The target is a DUF4177 domain-containing protein from Bacteroidales.

Target sequence: MRKALFILLVTFSICCFSQGSKYVYARAQWGDKSTCLFYLNDQNPKAKYAEKKDYVLKNDKGEVMHFKHTMEFVNYLANQGWELMQVADISLINFDSETHFYFRKPQSEFTREELDKIIRKE

Starting minibinder: DDDDSEYIIKIKLRDFPPDGPKVIRSNDNYTVELYKGGYLKIKRKNKLDKDEIYDIVFDVIQYLFSQ

Predicted starting complex, target first:
Amino acid sequence: MRKALFILLVTFSICCFSQGSKYVYARAQWGDKSTCLFYLNDQNPKAKYAEKKDYVLKNDKGEVMHFKHTMEFVNYLANQGWELMQVADISLINFDSETHFYFRKPQSEFTREELDKIIRKE
Amino acid sequence: DDDDSEYIIKIKLRDFPPDGPKVIRSNDNYTVELYKGGYLKIKRKNKLDKDEIYDIVFDVIQYLFSQ
């Protein structure tokens, strides 16, 4: 951590150590009534008391989308440029099991304004 | 009571490399270990609620794939 910050401050070459791809991360899961809940990087529940309905995936017209099965929203997100990275099967004591789908998209596919709204600085 | 010493939550990551590191996150409240076959174990001093567990898993995923 401090080494990376130190290197950035001392770097004098054409390249810096953060030259590799940077990503926006997201999580998708089933919502109510055949919907998909889609959580962006800094919209993780730890950030605030947002309700699940605020994360329901909507199309470009702002309409709530409905899916017959998980593969449909996975394919939809893939067609939007999201790369599926990992699937987590979560079984918690006293709760139903859940499947969470983790996606990433290169930051280069976002405008600076979009990134400023998504990525928490600090 | 027995819950005060250790509480283990197993979470299965699909399609993860079999030789991942054993301890991948640690702080005063919890330790996260990655095991062969893509299992995460969250070991903790204090009880975590559902949202906290989801936050930890999300953080772990970002860490593992942001390197």

Every structure and effect on binding described here comes from computation, not experiment.

## Design 1

Problem: Does mutating the binder's Val57 to Asp and Ile61 to Thr favour binding or disfavour it?

Solution: The prediction disfavours it. Both original helix residues lie against target Tyr102, and Ile61 also meets target Gln86. The variant has no reliable pose, possibly because these positions need nonpolar side chains.

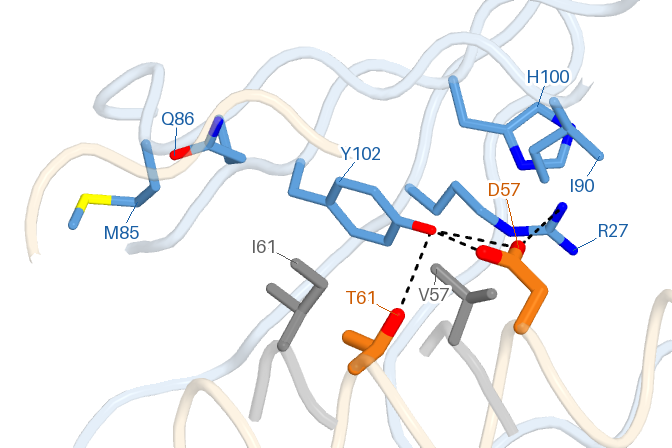
Val57 to Asp and Ile61 to Thr near target Gln86 and Tyr102, with old side chains gray, new ones orange and target residues blue. Here and below, any dashes link polar atoms that lie close in one sampled model; some don't hold up in repeat predictions, and the text doesn't count them.

## Design 2

Problem: Is Lys12 to Glu a gain-of-affinity mutation?

Solution: No, predicted affinity is about unchanged. On the binder's strand, Lys12 only grazes target Val87 and Asp89. Glu puts a like charge near that aspartate, at no apparent cost.

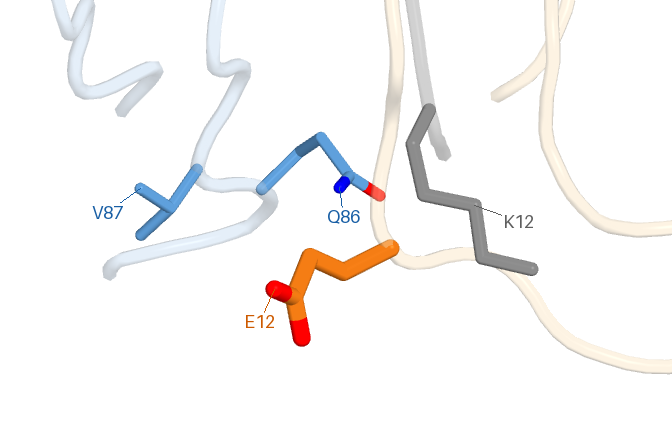
Lys12 to Glu, with target Gln86 and Val87.

## Design 3

Problem: Is Ser5 to Lys an upgrade over the best design so far?

Solution: No, it is a predicted sideways move. Neither loop residue holds a target contact, although the pose shifts and binder Gln62 gains a hydrogen bond to target Asn41.

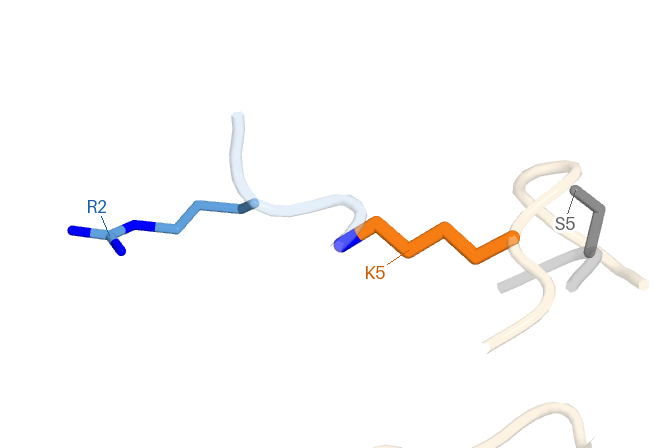
Ser5 to Lys, with target Arg2.

## Design 4

Problem: I need a binder at least as good as the best so far. Does combining Leu13 to Thr, Asp55 to Trp and Ile61 to Met clear that bar?

Solution: Yes, it is expected to match it. Thr13 swaps packing against target Gln86 for a hydrogen bond, while Trp55 hardly reaches the target. Met61, still nonpolar, keeps the contacts with target Gln86 and Tyr102. Ties are not carried forward.

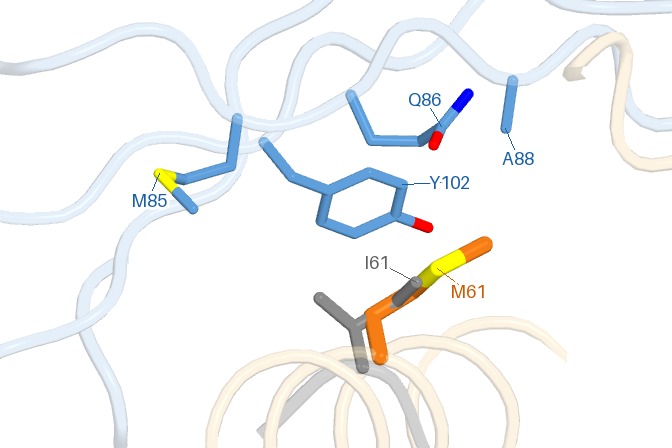
Ile61 to Met, with target Gln86 and Tyr102.

## Design 5

Problem: How does a variant with Leu13 to Ile, Val57 to Met and Gln62 to Glu rank against the best design so far?

Solution: Level, as modelled. Ile13 largely loses target Gln86, and Glu62 stays against target Tyr25. Met57 reaches target Ile90 while binder Tyr54 lets go of it, so gains and losses may cancel.

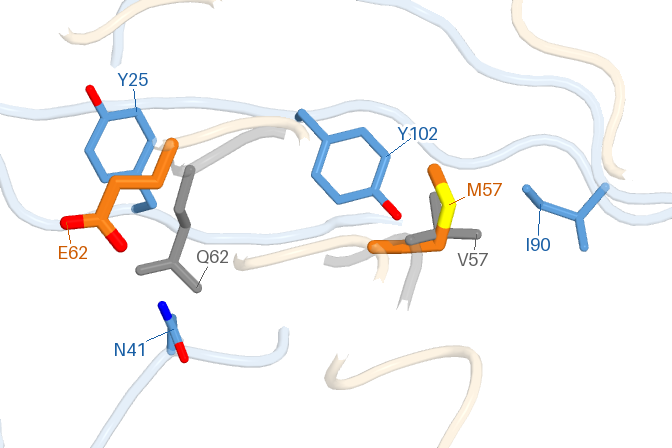
Val57 to Met and Gln62 to Glu, with target Tyr25, Ile90 and Tyr102.

## Design 6

Problem: Is it correct that combining Lys12 to Glu, Asp15 to Glu and Phe58 to Asn outperforms the best design so far?

Solution: No, it is predicted to underperform, and no dependable pose emerges. Glu12 alone is neutral and Asp15 has no stable contact. Suspicion therefore falls on losing Phe58, whose ring covers target Tyr25, Ala26 and Tyr102, a hard job for small, polar Asn.

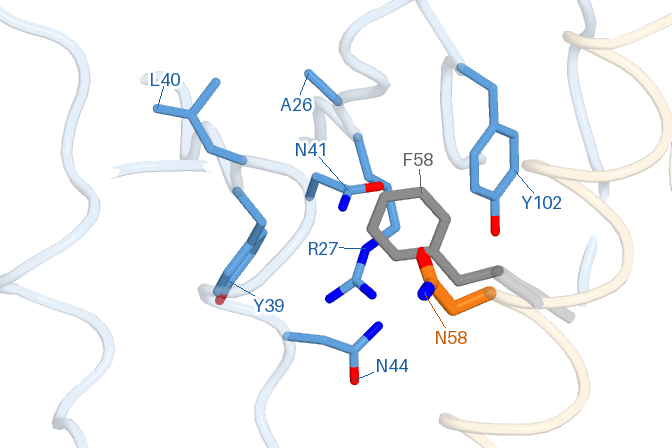
Phe58 to Asn, overlaid on the earlier pose, with target Ala26 and Tyr102.

## Design 7

Problem: Do Tyr7 to Phe and Tyr54 to His favour binding or disfavour it?

Solution: They are predicted to disfavour it. Tyr7 has no lasting contact, whereas Tyr54 rests on target Ile90 and His100 and hydrogen-bonds to target Glu98. The variant cannot be placed confidently, leaving the cause unclear.

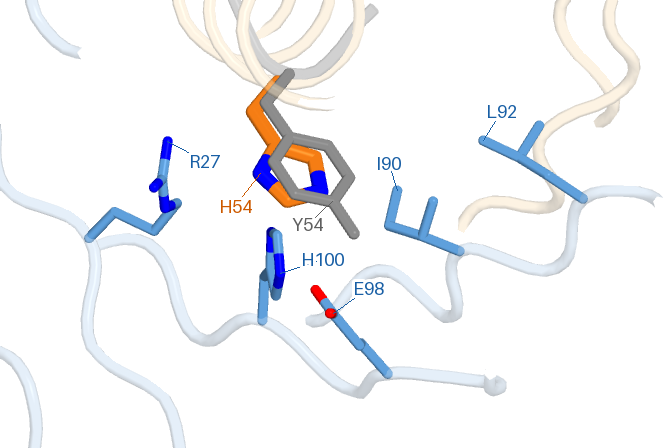
Tyr54 to His, with target Ile90, Glu98 and His100.

## Design 8

Problem: Is Asp55 to Trp alone a gain-of-affinity mutation?

Solution: No, computed affinity stays about the same. Asp55 just brushes target Pro45, while Trp lies against target Gln43 and Lys48. Added bulk on these polar residues seems to earn little.

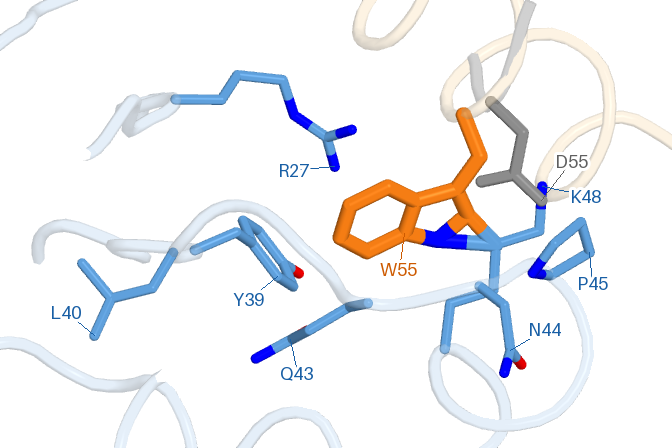
Asp55 to Trp, with target Gln43, Pro45 and Lys48.

## Design 9

Problem: Are Leu13 to Phe, Val57 to Leu and Ile61 to His together an upgrade?

Solution: No, they are a predicted downgrade. The original trio covers target Gln86 and Tyr102, and the variant finds no convincing pose. Crowding or histidine's polarity could be responsible.

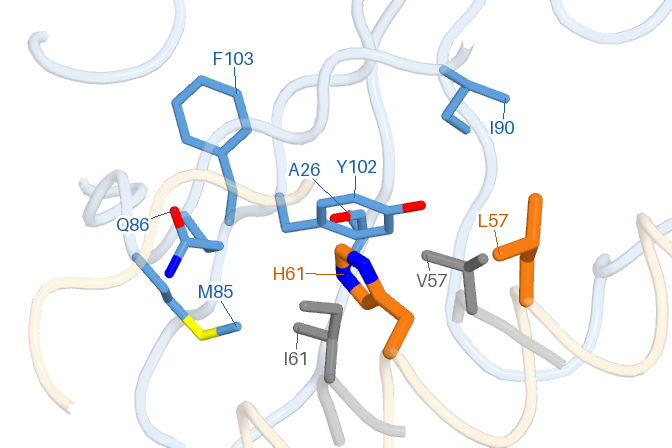
Ile61 to His and Val57 to Leu, overlaid on the earlier pose, with target Gln86 and Tyr102.

## Design 10

Problem: Is a variant with Asp55 to Glu and Phe65 to Trp at least as good as the best design so far?

Solution: Yes, predicted binding matches it. The longer Glu55 settles against target Pro45, while Trp65 keeps target Met85 but loses target Gln86. The starting design remains the reference.

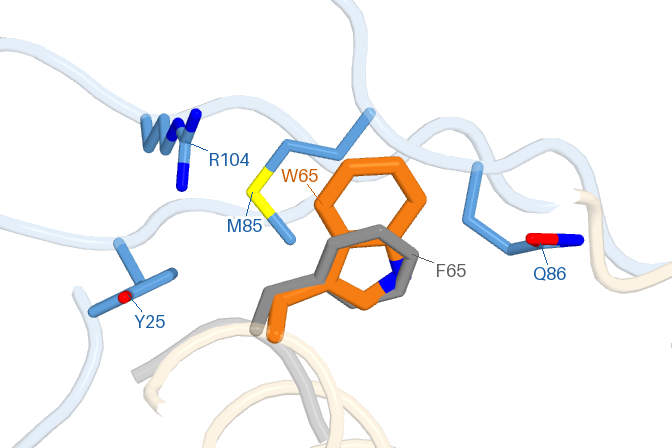
Phe65 to Trp, with target Met85 and Gln86.

## Design 11

Problem: Where does a variant with Asp55 to Arg, Gln62 to Val and Phe65 to Tyr rank against the best design so far?

Solution: Far above it in predicted binding, and all three mutations carry forward. Where Asp55 made little contact, Arg forms a salt bridge with target Asp42 and a hydrogen bond to the backbone of target Asn44. Val62 keeps target Tyr25 and adds target Asn41.

Tyr65 preserves the ring's packing against target Met85 and Gln86, and adds hydrogen bonds to the former's backbone and to the latter. The pose shifts, and binder Val57 leaves target Tyr102. The new polar contacts plausibly help, but no mutation can take sole credit.

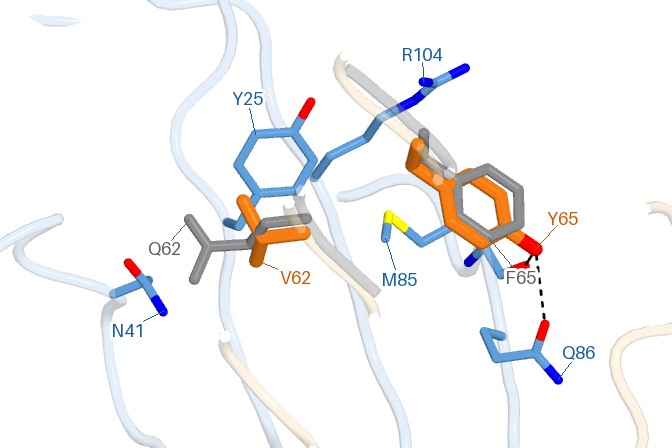
Phe65 to Tyr and Gln62 to Val, with target Tyr25, Asn41, Met85 and Gln86.

## Design 12

Problem: Is it correct that combining Ile9 to Val, Gly20 to Thr and Ile61 to Val outperforms the best design so far?

Solution: No, it underperforms in the prediction. Position 9 moves from target Ile90 to Leu92, Val61 loses target Gln86, and binder Ile11 loses target Ala88. Position 20 has no stable contact either way. Shortening two isoleucines probably thins the packing.

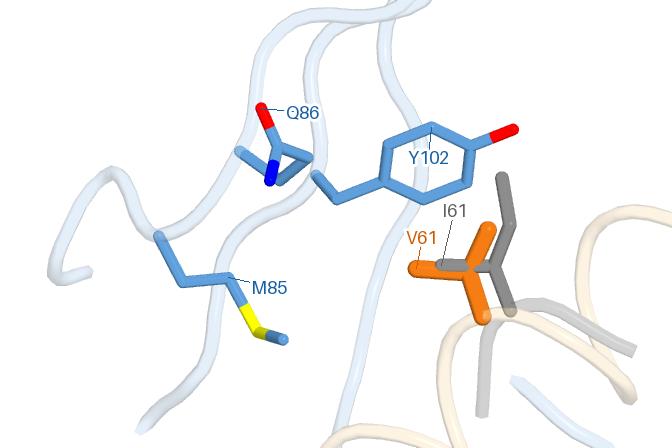
Ile61 to Val, with target Gln86 and Tyr102.

## Design 13

Problem: Do Asp15 to Phe and Tyr54 to Asp favour binding or disfavour it?

Solution: They favour it in the model, and both are kept. Position 15 makes no steady contact before or after. Asp54 retains a backbone hydrogen bond to target Arg27 and contact with target His100. However, it loses target Ile90 and replaces a hydrogen bond to target Glu98 with a nearby like charge. These contacts do not explain the gain.

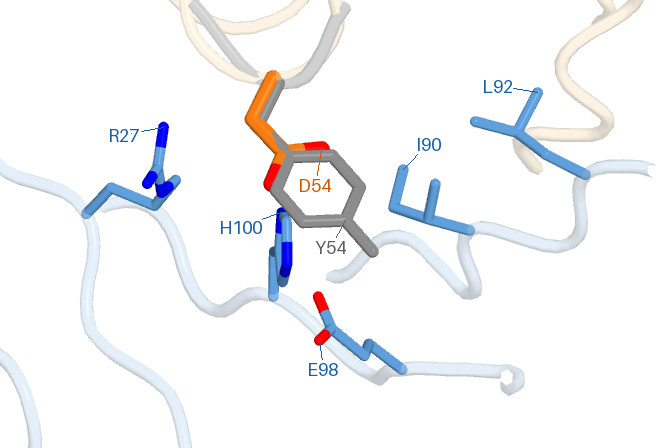
Tyr54 to Asp, with target Arg27, Glu98 and His100.

## Design 14

Problem: Do Lys50 to Ile, Glu52 to Met and Arg55 to Thr bring a gain in affinity?

Solution: No, predicted affinity falls. Ile50 still meets target Leu92, but the salt bridges from Lys50 to target Glu98 and from Arg55 to target Asp42 disappear, and the pose shifts. Position 52 holds no contact either way, so the lost charge pairs are the likelier cause.

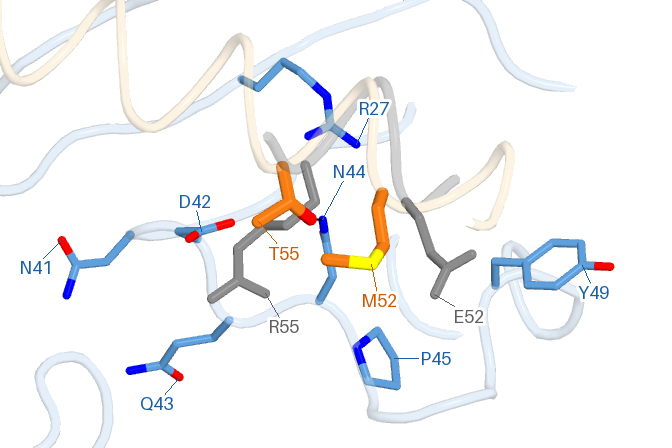
Arg55 to Thr and Glu52 to Met, with target Asp42 and Asn44.

## Design 15

Problem: Is Glu6 to Pro an upgrade over the best design so far?

Solution: Yes, it is a predicted upgrade and is kept. Glu6 has no regular partner, while Pro nestles against target Ile93. Binder Lys10 and Lys12 gain backbone-to-backbone hydrogen bonds with target Ser91 and Asp89, though a few other contacts go. Proline's rigid ring may steady the loop and help the strands pair.

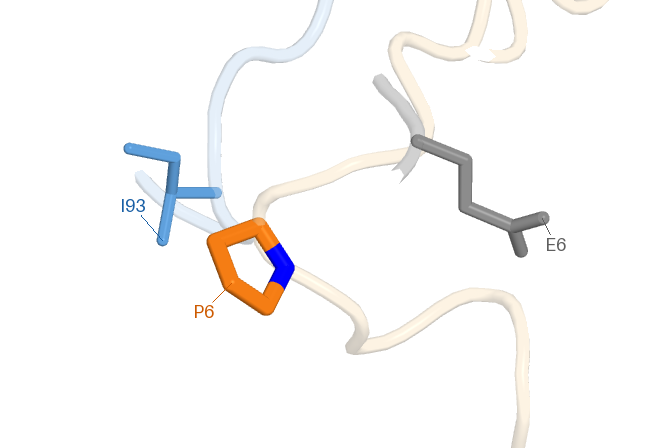
Glu6 to Pro, with target Ile93.

## Design 16

Problem: Does Lys10 to Met at least meet the bar set by the best design so far?

Solution: Yes, it ties in predicted binding, so Lys stays. The hydrogen bond to target Ser91 survives, as it uses only backbone atoms. Binder Arg55 loses contacts with target Asn44, Pro45 and Ala47 without evident penalty.

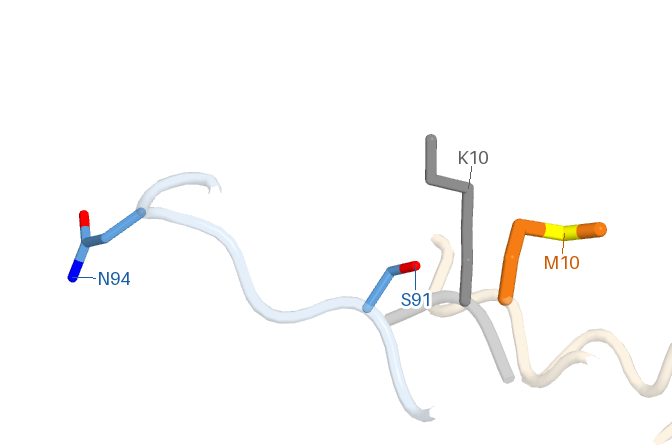
Lys10 to Met, with target Ser91 and Asn94.

## What the target wants

Design 15 is the best overall, with far better predicted binding than the start. It carries Pro6, Phe15, Asp54, Arg55, Val62 and Tyr65.

Final sequence: DDDDSPYIIKIKLRFFPPDGPKVIRSNDNYTVELYKGGYLKIKRKNKLDKDEIDRIVFDVIVYLYSQ

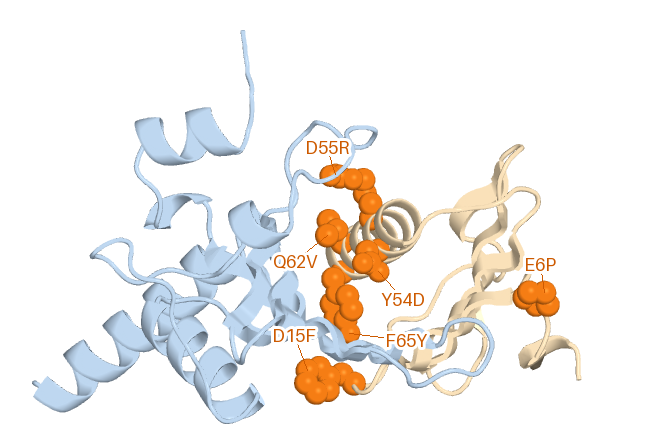
The final complex, with the target pale blue, the binder pale orange and mutated side chains as orange spheres.

The predictions favour a binder strand paired with the target's strand at Asp89 and Ser91, with nonpolar residues at binder positions 9, 11 and 13 and proline at 6. In the final model, binder Phe15 also lies along target Leu84 to Val87.

On the binder's helix, they favour an aromatic ring at 58 against target Tyr25 and Tyr102, nonpolar side chains at 57 and 61, and Tyr65 against target Met85 and Gln86. Positive charges at 50 and 55 complement target Glu98 and Asp42. Position 62 accepts several side chains, and 54 need not be aromatic.

The mutations to avoid are polar residues at 57, 58 or 61, shorter side chains at 9 and 61, and removal of the salt bridges. Each of these warnings is inferred from designs with several mutations.